A helical surface that mixes greasy methionine and phenylalanine side chains with charged arginines and glutamates poses a double problem. A binder has to cover the nonpolar parts while leaving the polar groups among them with partners or access to water. The target here, a hemerythrin domain-containing protein from the Bacteroidota/Chlorobiota group, offered such a surface to a 112-residue nanobody. Every structure and outcome described here was computed, and none was measured.

Target sequence: MTPMVERVSNYQAESVRDPISVLMEEHRQAFEHLMKLEQAVSSMDEQGFNRAAFENLAEAIRFFDSDFRLHDRKEEQILFPFLERYKPGITGEYRNEHRELWSAFNTLLSCVHDVEDGRLRGTSRHELTETAKKIIRLLRGHMMNENTYLFVQTKNMLSDAEYTDLSEKIAAAAK

Starting nanobody sequence: EVQLVESGGGLVQAGGSLRLSCVASGITIENAFMAWYRQPPGNERDWVATIHGTYIAYADSVKGRFTVSRDNAKNTLYLQMNSLEPEDTATYYCWDMQNNIWGQGTLVTVSS

Here is the predicted structure of the unmutated complex.
Amino acid sequence: MTPMVERVSNYQAESVRDPISVLMEEHRQAFEHLMKLEQAVSSMDEQGFNRAAFENLAEAIRFFDSDFRLHDRKEEQILFPFLERYKPGITGEYRNEHRELWSAFNTLLSCVHDVEDGRLRGTSRHELTETAKKIIRLLRGHMMNENTYLFVQTKNMLSDAEYTDLSEKIAAAAK
Amino acid sequence: EVQLVESGGGLVQAGGSLRLSCVASGITIENAFMAWYRQPPGNERDWVATIHGTYIAYADSVKGRFTVSRDNAKNTLYLQMNSLEPEDTATYYCWDMQNNIWGQGTLVTVSS
């Protein structure tokens, strides 16, 4: 297990972590929660609503609504401005995807609250699983596109000095 | 359609080495977002290492002892494990994060 708060050894503490490595590790953690969400949805599709699947789904959406929103905010506030200086418009599609995802997070979290408040209905169950499926599709594709294109462009476009500046800013935001 | 098959596990004495393989089909491993995880007996799966393009990262517990690599011509991911300790005893899995596909795992037992 590699908790987000775990620090490198004293030797490694003299250097700032590579900023793309930080963002990709956050993607790895998001993929773990997507796996739990996908398993929960599959369980509910096959067996109907059940508390074990619901608890896994709720855990996943709480991670997305908290840790992953912070991840997205770091991208938009820190990473994207560096890229936009070199290629205006390069981040626009990703910003739109964030808004789509955030809207779906809000919807799923609302469904979770309804269930927790004892309002489980057929329509609420359907909305729960359909919104979760939407998140799975959108988030998996979004992270894949960032990994294979946007993060690669970051390494190709930025000067060494800019890359160091990005590293410092990403490290400061993790606190 | 995507399949991952791990191999190379076995019994090894502490201080020894093993190299694990993960043969992939249905994807091109060169650009895949892949990881090694391990599950110690009676515990949950723990992250070991990640590889994607030129990006490589390791869990602190294995840094300096384990090395991940791939052979694109064979579509195979490797985990070289050196200086093995009894605490490394686990079933080791490769994971294709993008497709959410796991292999069946390969058991590594490190005896003291």
């Amino acid at each position: 297990m590699t908790p987000m708060v775990e620090r490198v050894s004293n030797y490694q503490a003299e250097s700032v972590r590579d900023p793309i490595s930080v963002l990709m590790e956050e993607h790895r953690q998001a993929f773990e929660h997507l796996m739990k969400l996908e398993q929960a949805v599959s369980s509910m599709d096959e067996q109907g609503f059940n508390r074990a699947a619901f608890e896994n789904l709720a855990e996943a959406i709480r991670f997305f609504d908290s840790d992953f929103r912070l991840h997205d905010r770091k991208e938009e506030q820190i990473l994207f401005p560096f890229l936009e200086r070199y290629k205006p418009g390069i981040t626009g599609e990703y910003r739109n995807e964030h808004r789509e995802l955030w809207s779906a997070f809000n919807t799923l979290l609302s469904c979770v609250h309804d269930v927790e408040d004892g309002r489980l209905r057929g329509t609420s169950r359907h909305e729960l699983t359909e919104t979760a499926k939407k998140i799975i599709r959108l988030l998996r594709g979004h992270m894949m596109n960032e990994n294979t294109y946007l993060f690669v462009q970051t390494k190709n476009m930025l000067s060494d000095a800019e890359y160091t500046d990005l590293s410092e800013k990403i490290a400061a935001a993790a606190k | 359609e995507v399949q991952l098959v791990e191999s190379g596990g076995g019994l090894v004495q502490a201080g020894g080495s093993l190299r694990l393989s993960c043969v992939a089909s249905g994807i091109t491993i060169e650009n895949a977002f892949m990881a090694w995880y391990r599950q110690p007996p009676g515990n949950e799966r723990d992250w070991v290492a990640t590889i994607h393009g030129t990006y490589i990262a390791y869990a602190d517990s294995v840094k300096g002892r384990f090395t991940v690599s791939r052979d694109n011509a064979k579509n195979t991911l490797y985990l070289q494990m050196n200086s093995l300790e009894p605490e490394d005893t686990a079933t080791y899995y490769c994971w294709d994060m993008q497709n959410n596909i796991w292999g069946q795992g390969t058991l590594v037992t490190v005896s003291s």

Residues are numbered sequentially along each chain, without an antibody numbering scheme. In the starting model, the binder's Phe33 in CDR1 and His52 and Tyr55 in CDR2 gathered around the target's Met24. From CDR3, Trp95 and Met97 lay against the target's Phe31, Gln98 met its Met144, and Asn100 hydrogen-bonded to its Glu38. The framework also took part, with Tyr37 hydrogen-bonding to the target's Arg28 and Glu32. A script chose the substitutions, applying each round's to the best design so far.

In round 1, for the binder carrying N31T and T50V, predicted association with the target was strongly disfavored relative to the starting design. The binder's Asn31 in CDR1 had only grazed the target's Met144, and Thr50 in CDR2 had only grazed its Arg28. Neither replacement kept a stable contact, and the nanobody shifted on the site. Such marginal contacts do not explain so large a loss, and the pair was discarded.

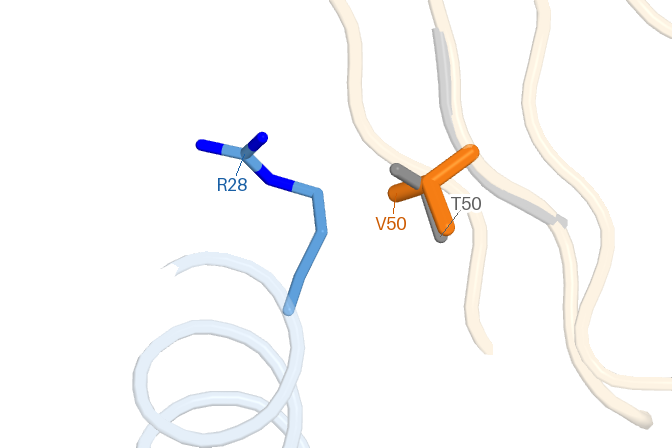
T50V near the target's Arg28, with the old binder laid onto the new pose; in close-ups the old side chain is gray, the new one orange and target residues blue. These views use one predicted model apiece and draw its polar contacts as dashes; some don't hold up in repeat predictions, and the text doesn't count them.

Round 2 combined Y55D and N100F, which gave a predicted equivalent of the starting binder. In a different binding arrangement, Asp55 traded the tyrosine's contacts with the target's Ser21 and Met24 for a salt bridge to its Arg17. Phe100 gave up the asparagine's hold on the target's Met35 and Glu38 and settled against its Phe31, Arg140, Met143 and Met144. Gains and losses may have canceled, and the starting design was retained.

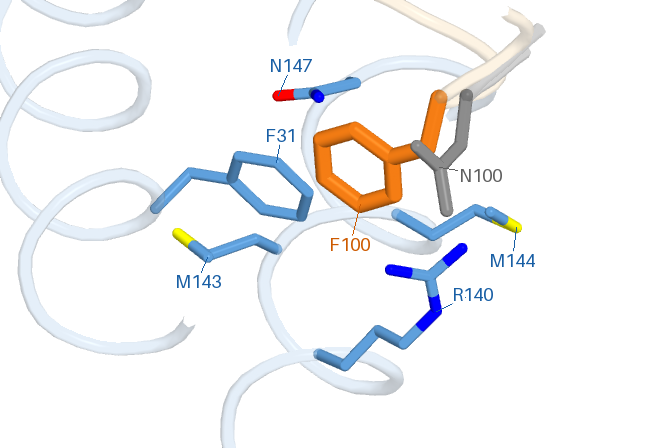
N100F with the target's Phe31, Arg140, Met143 and Met144, the old binder laid onto the new pose.

Round 3 tested Y55D alone, which was expected to leave the binder holding the target less tightly. The nanobody shifted, and Asp55 touched the target's Met24 and formed a salt bridge with its Lys155, but lost its Ser21. An exposed salt bridge competes with water and probably repaid little of the lost ring's packing. This suggests that Phe100 had compensated in round 2, although in another arrangement. The aspartate was not kept.

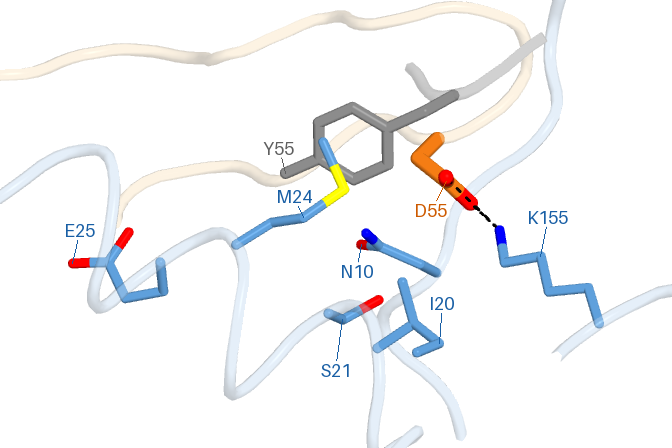
Y55D with the target's Ser21, Met24 and Lys155.

Swapped into the starting design in round 4, N31I and Q98Y boosted predicted binding. The binder's Ile31 made no lasting contact with the target. In CDR3, Gln98 had touched the target's Met144 and hydrogen-bonded through its own backbone to Arg140. After some repositioning, Tyr98 lay against the target's Phe31, Met144 and Thr148 and hydrogen-bonded to its Asn147. A ring with a polar tip suits such a mixed patch, though this round could not separate the two substitutions. Both were carried forward in the new best design so far.

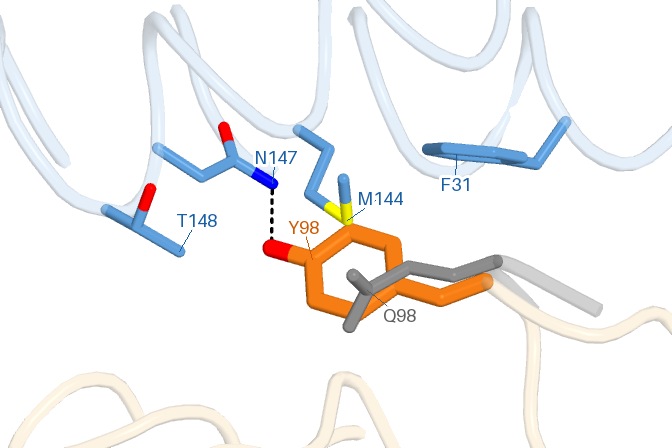
Q98Y with the target's Phe31, Met144, Asn147 and Thr148.

The reversion Y98Q, in round 5, was computed to be strongly affinity-reducing. Glutamine reached only the target's Met144, forfeiting its Phe31, Thr148 and Asn147, and the binder's Phe33 also lost touch with the target's Met24. Because Ile31 remained in place, this comparison isolated the value of the tyrosine, which stayed.

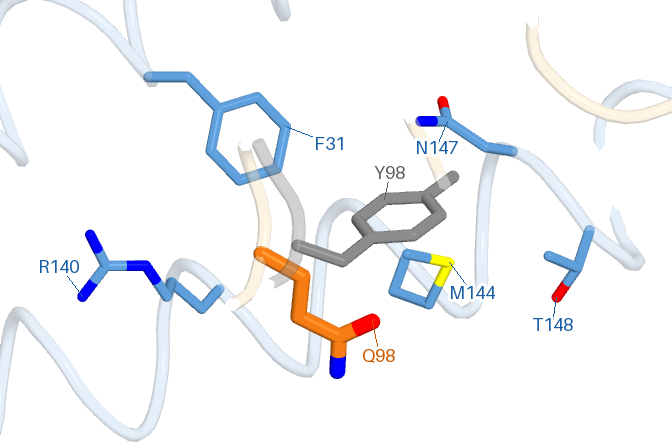
Y98Q with the target's Phe31, Met144, Asn147 and Thr148.

With Y98H and N99P in round 6, modelled association was heavily disfavored relative to the best design so far. No reliable complex emerged, so the new contacts could not be read. Histidine is shorter than tyrosine and may not have spanned the same patch. Proline, replacing a CDR3 asparagine that had just brushed the target's Arg140, may have constrained the loop. Either could have been responsible, and both were dropped.

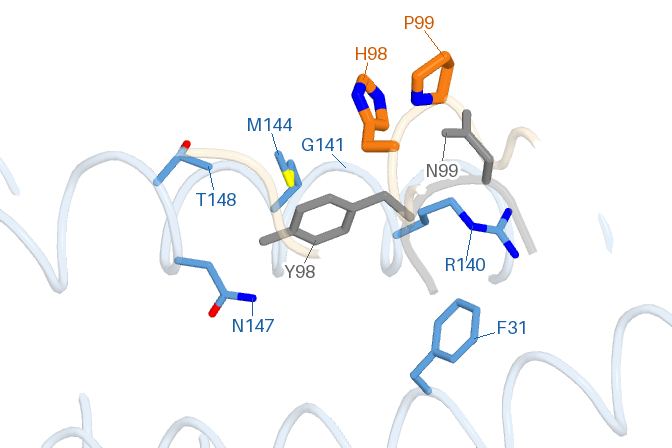
Y98H and N99P with the target's Phe31, Arg140, Met144 and Asn147.

Relative to the best design so far, T54P in round 7 made a roughly equivalent binder in the prediction. Thr54 in CDR2 had skimmed the target's Lys155, and proline found no regular partner. As the nanobody moved, its Trp47 gained the target's Glu25, while its Tyr55 exchanged the target's Ser21 for Ile20. This edge of the loop apparently tolerated a rigid residue without profiting from it, and threonine was retained.

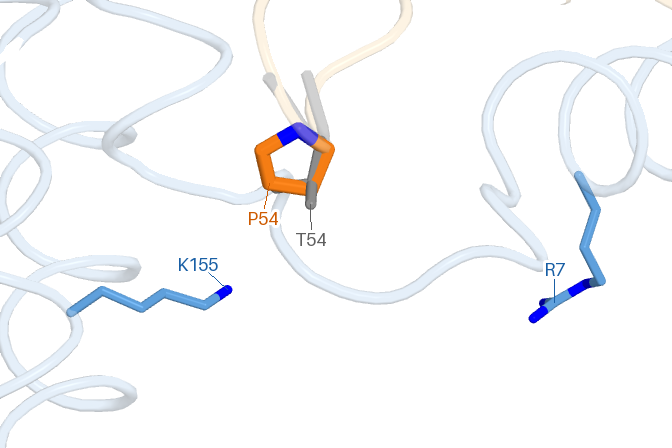
T54P with the target's Arg7 and Lys155.

In round 8, Y55H was predicted to leave the binder gripping the target more tightly. Histidine preserved the tyrosine's packing against the target's Ser21 and Met24 and added a hydrogen bond to Ser21, although the binder's Phe33 lost a contact with the target's Arg28. Unlike aspartate, histidine offers a flat ring together with hydrogen-bonding nitrogens, a plausible match for a serine beside a methionine. His55 joined Ile31 and Tyr98 in the best design so far.

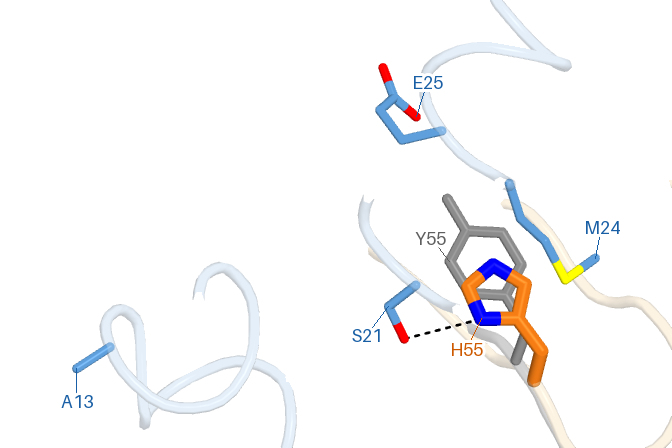
Y55H with the target's Ser21, Met24 and Glu25.

Introduced into this updated design in round 9, Y98Q severely impaired predicted binding. Here Tyr98 had made a backbone hydrogen bond to the target's Arg140 as well as its side-chain contacts with Phe31, Met144, Asn147 and Thr148. Glutamine kept only Met144, and the nanobody was displaced. The improvement in CDR2 evidently could not stand in for the tyrosine, so the reversion was rejected.

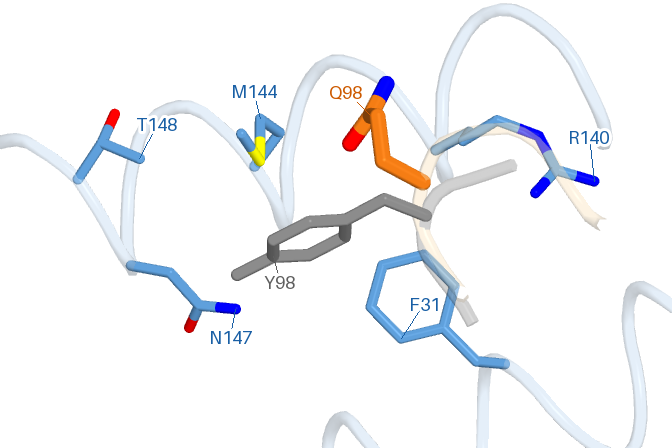
Y98Q with the target's Phe31, Arg140, Met144, Asn147 and Thr148.

Round 10 brought M97E, which was predicted to be sharply affinity-reducing. Met97 in CDR3 had rested against the target's Arg28 and Phe31, and the variant yielded no trustworthy model of the complex. A glutamate might seem a natural partner for the arginine, but stripping water from a carboxylate beside a phenylalanine is costly, which may explain the loss. Methionine stayed.

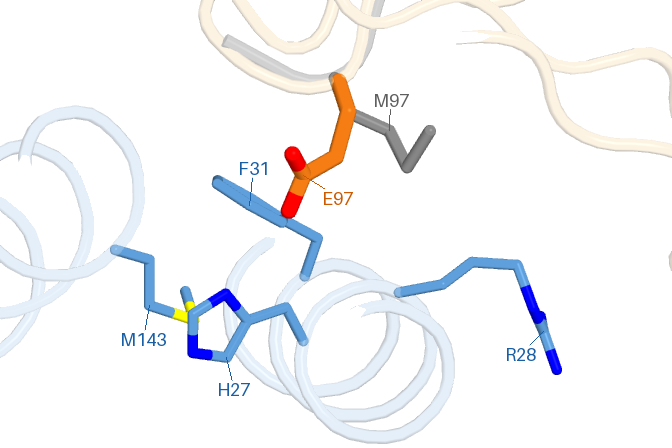
M97E with the target's His27, Arg28, Phe31 and Met143, the variant laid onto the earlier design's pose.

For the binder carrying Y58T in round 11, computed association was on par with the best design so far. Neither tyrosine nor threonine at this CDR2 position engaged the target consistently, so removing the ring presumably cost no interface. The substitution was not adopted.

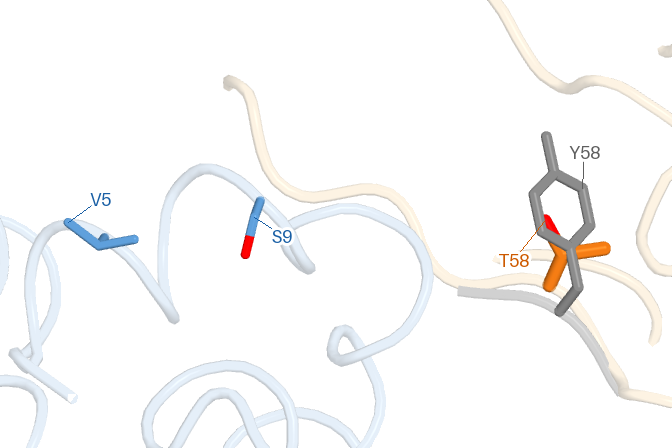
Y58T with the target's Val5 and Ser9.

Round 12 paired Y98P with N100Q, making a far poorer predicted binder that could not be placed on the target with confidence. Proline removed the tyrosine's ring and hydroxyl and has no backbone amide hydrogen. Glutamine lengthened a side chain that had already reached the target's Met35 and Glu38. The earlier reversions make position 98 the likelier cause, but N100Q was not tested alone. Neither was kept.

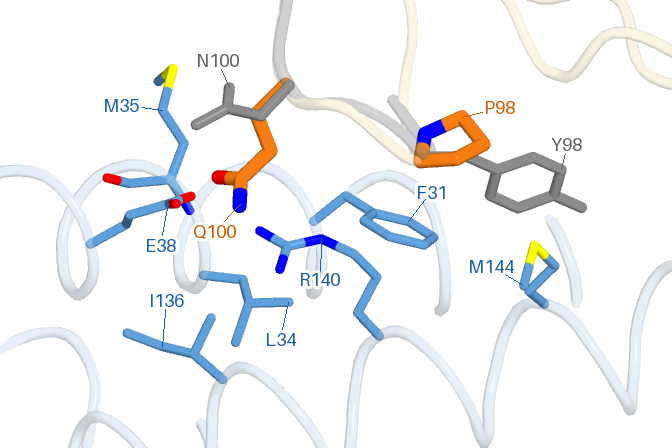
Y98P and N100Q with the target's Phe31, Met35, Glu38, Arg140 and Met144, the variant laid onto the earlier design's pose.

In round 13, Y58S was expected to leave the binder holding the target about as tightly as before. Serine, like tyrosine, had no persistent partner, although the nanobody moved and its Phe33 regained the target's Arg28. Together with the threonine result, this suggested that position 58 contributed little. The design remained unchanged.

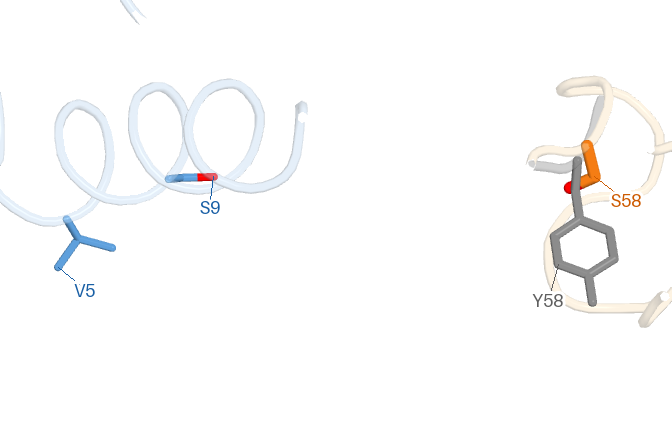
Y58S with the target's Val5 and Ser9.

Placed into the best design so far in round 14, T50K and Y98K greatly weakened predicted binding, and no dependable binding arrangement was found. Lys50 put a positive charge where threonine had lightly touched the target's Arg28. Lys98 put a flexible, charged chain where a ring had covered the target's Phe31 and Met144. Repulsion and lost packing are both plausible, but their shares are unknown, and the pair was set aside.

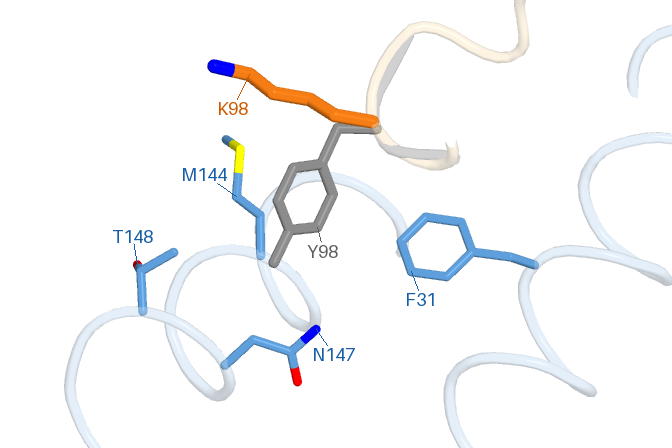
Y98K with the target's Phe31, Met144, Asn147 and Thr148, the variant laid onto the earlier design's pose.

M97F, in round 15, was modelled as strongly affinity-reducing, and it too gave no credible complex. Phenylalanine is nonpolar like methionine, but broader and more rigid. Since glutamate had also fared badly, the space beside the target's Arg28 and Phe31 seemed to need a side chain that was both uncharged and pliable. Met97 was retained.

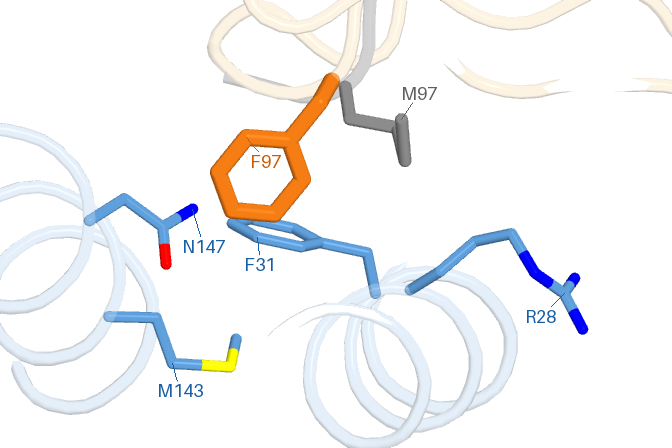
M97F with the target's Arg28, Phe31, Met143 and Asn147, the variant laid onto the earlier design's pose.

With H55L and Y98I in round 16, predicted association was strongly disfavored relative to the best design so far. In a shifted complex, Leu55 touched the target's Ile20, Met24, Asn147, Val152 and Lys155 but lost the hydrogen bond to Ser21. Ile98 kept the target's Phe31 and Met144 without the bonds to Arg140 and Asn147. The binder's Phe33 and His52 both left the target's Met24, and its Lys63 approached the target's like-charged Arg17. Extra nonpolar contact apparently did not offset these losses, and both substitutions were rejected.

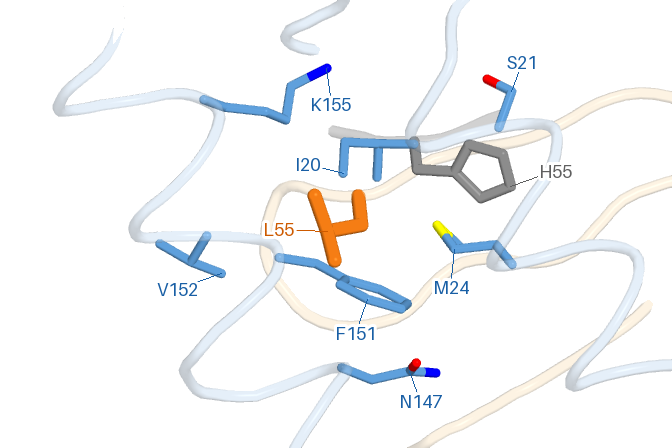
H55L with the target's Ile20, Ser21, Met24, Asn147, Val152 and Lys155.

The best design overall was the one from round 8, carrying N31I, Y55H and Q98Y. It was predicted to bind far better than the starting nanobody, with a confidently modelled interface.

Final nanobody sequence: EVQLVESGGGLVQAGGSLRLSCVASGITIEIAFMAWYRQPPGNERDWVATIHGTHIAYADSVKGRFTVSRDNAKNTLYLQMNSLEPEDTATYYCWDMYNNIWGQGTLVTVSS

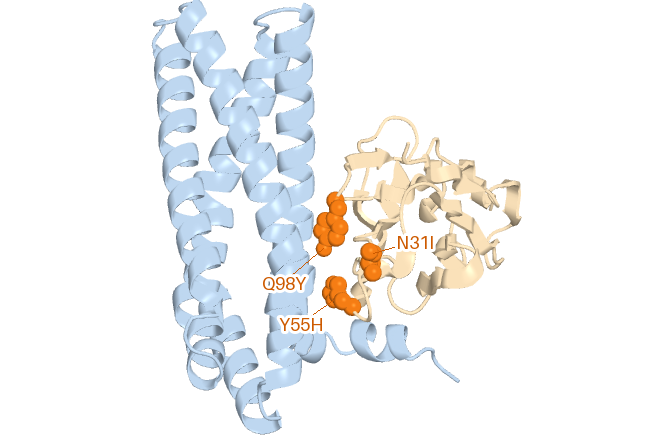
The final complex, with the target pale blue, the binder pale orange and the side chains that differ from the start as orange spheres.

For this target, the predictions favor rings that both cover nonpolar surface and make a hydrogen bond. They favor tyrosine at binder position 98, spanning the target's Phe31, Met144 and Thr148 and bonding to its Asn147, and histidine at 55, covering the target's Met24 and bonding to its Ser21. At 97 they favor a flexible, nonpolar methionine against the target's Arg28 and Phe31. The binder's Phe33, Tyr37, Trp47, His52, Trp95 and Trp102 complete the modelled interface but were never varied, and its Asn100, bonded to the target's Glu38, was changed only in pairs. Positions 54 and 58 appear tolerant, and Ile31 has no demonstrated benefit of its own. The predictions argue against giving up Tyr98, putting a negative charge or a bulky ring at 97, and trading the ring at 55 for an aspartate on its own, even when that offers a salt bridge.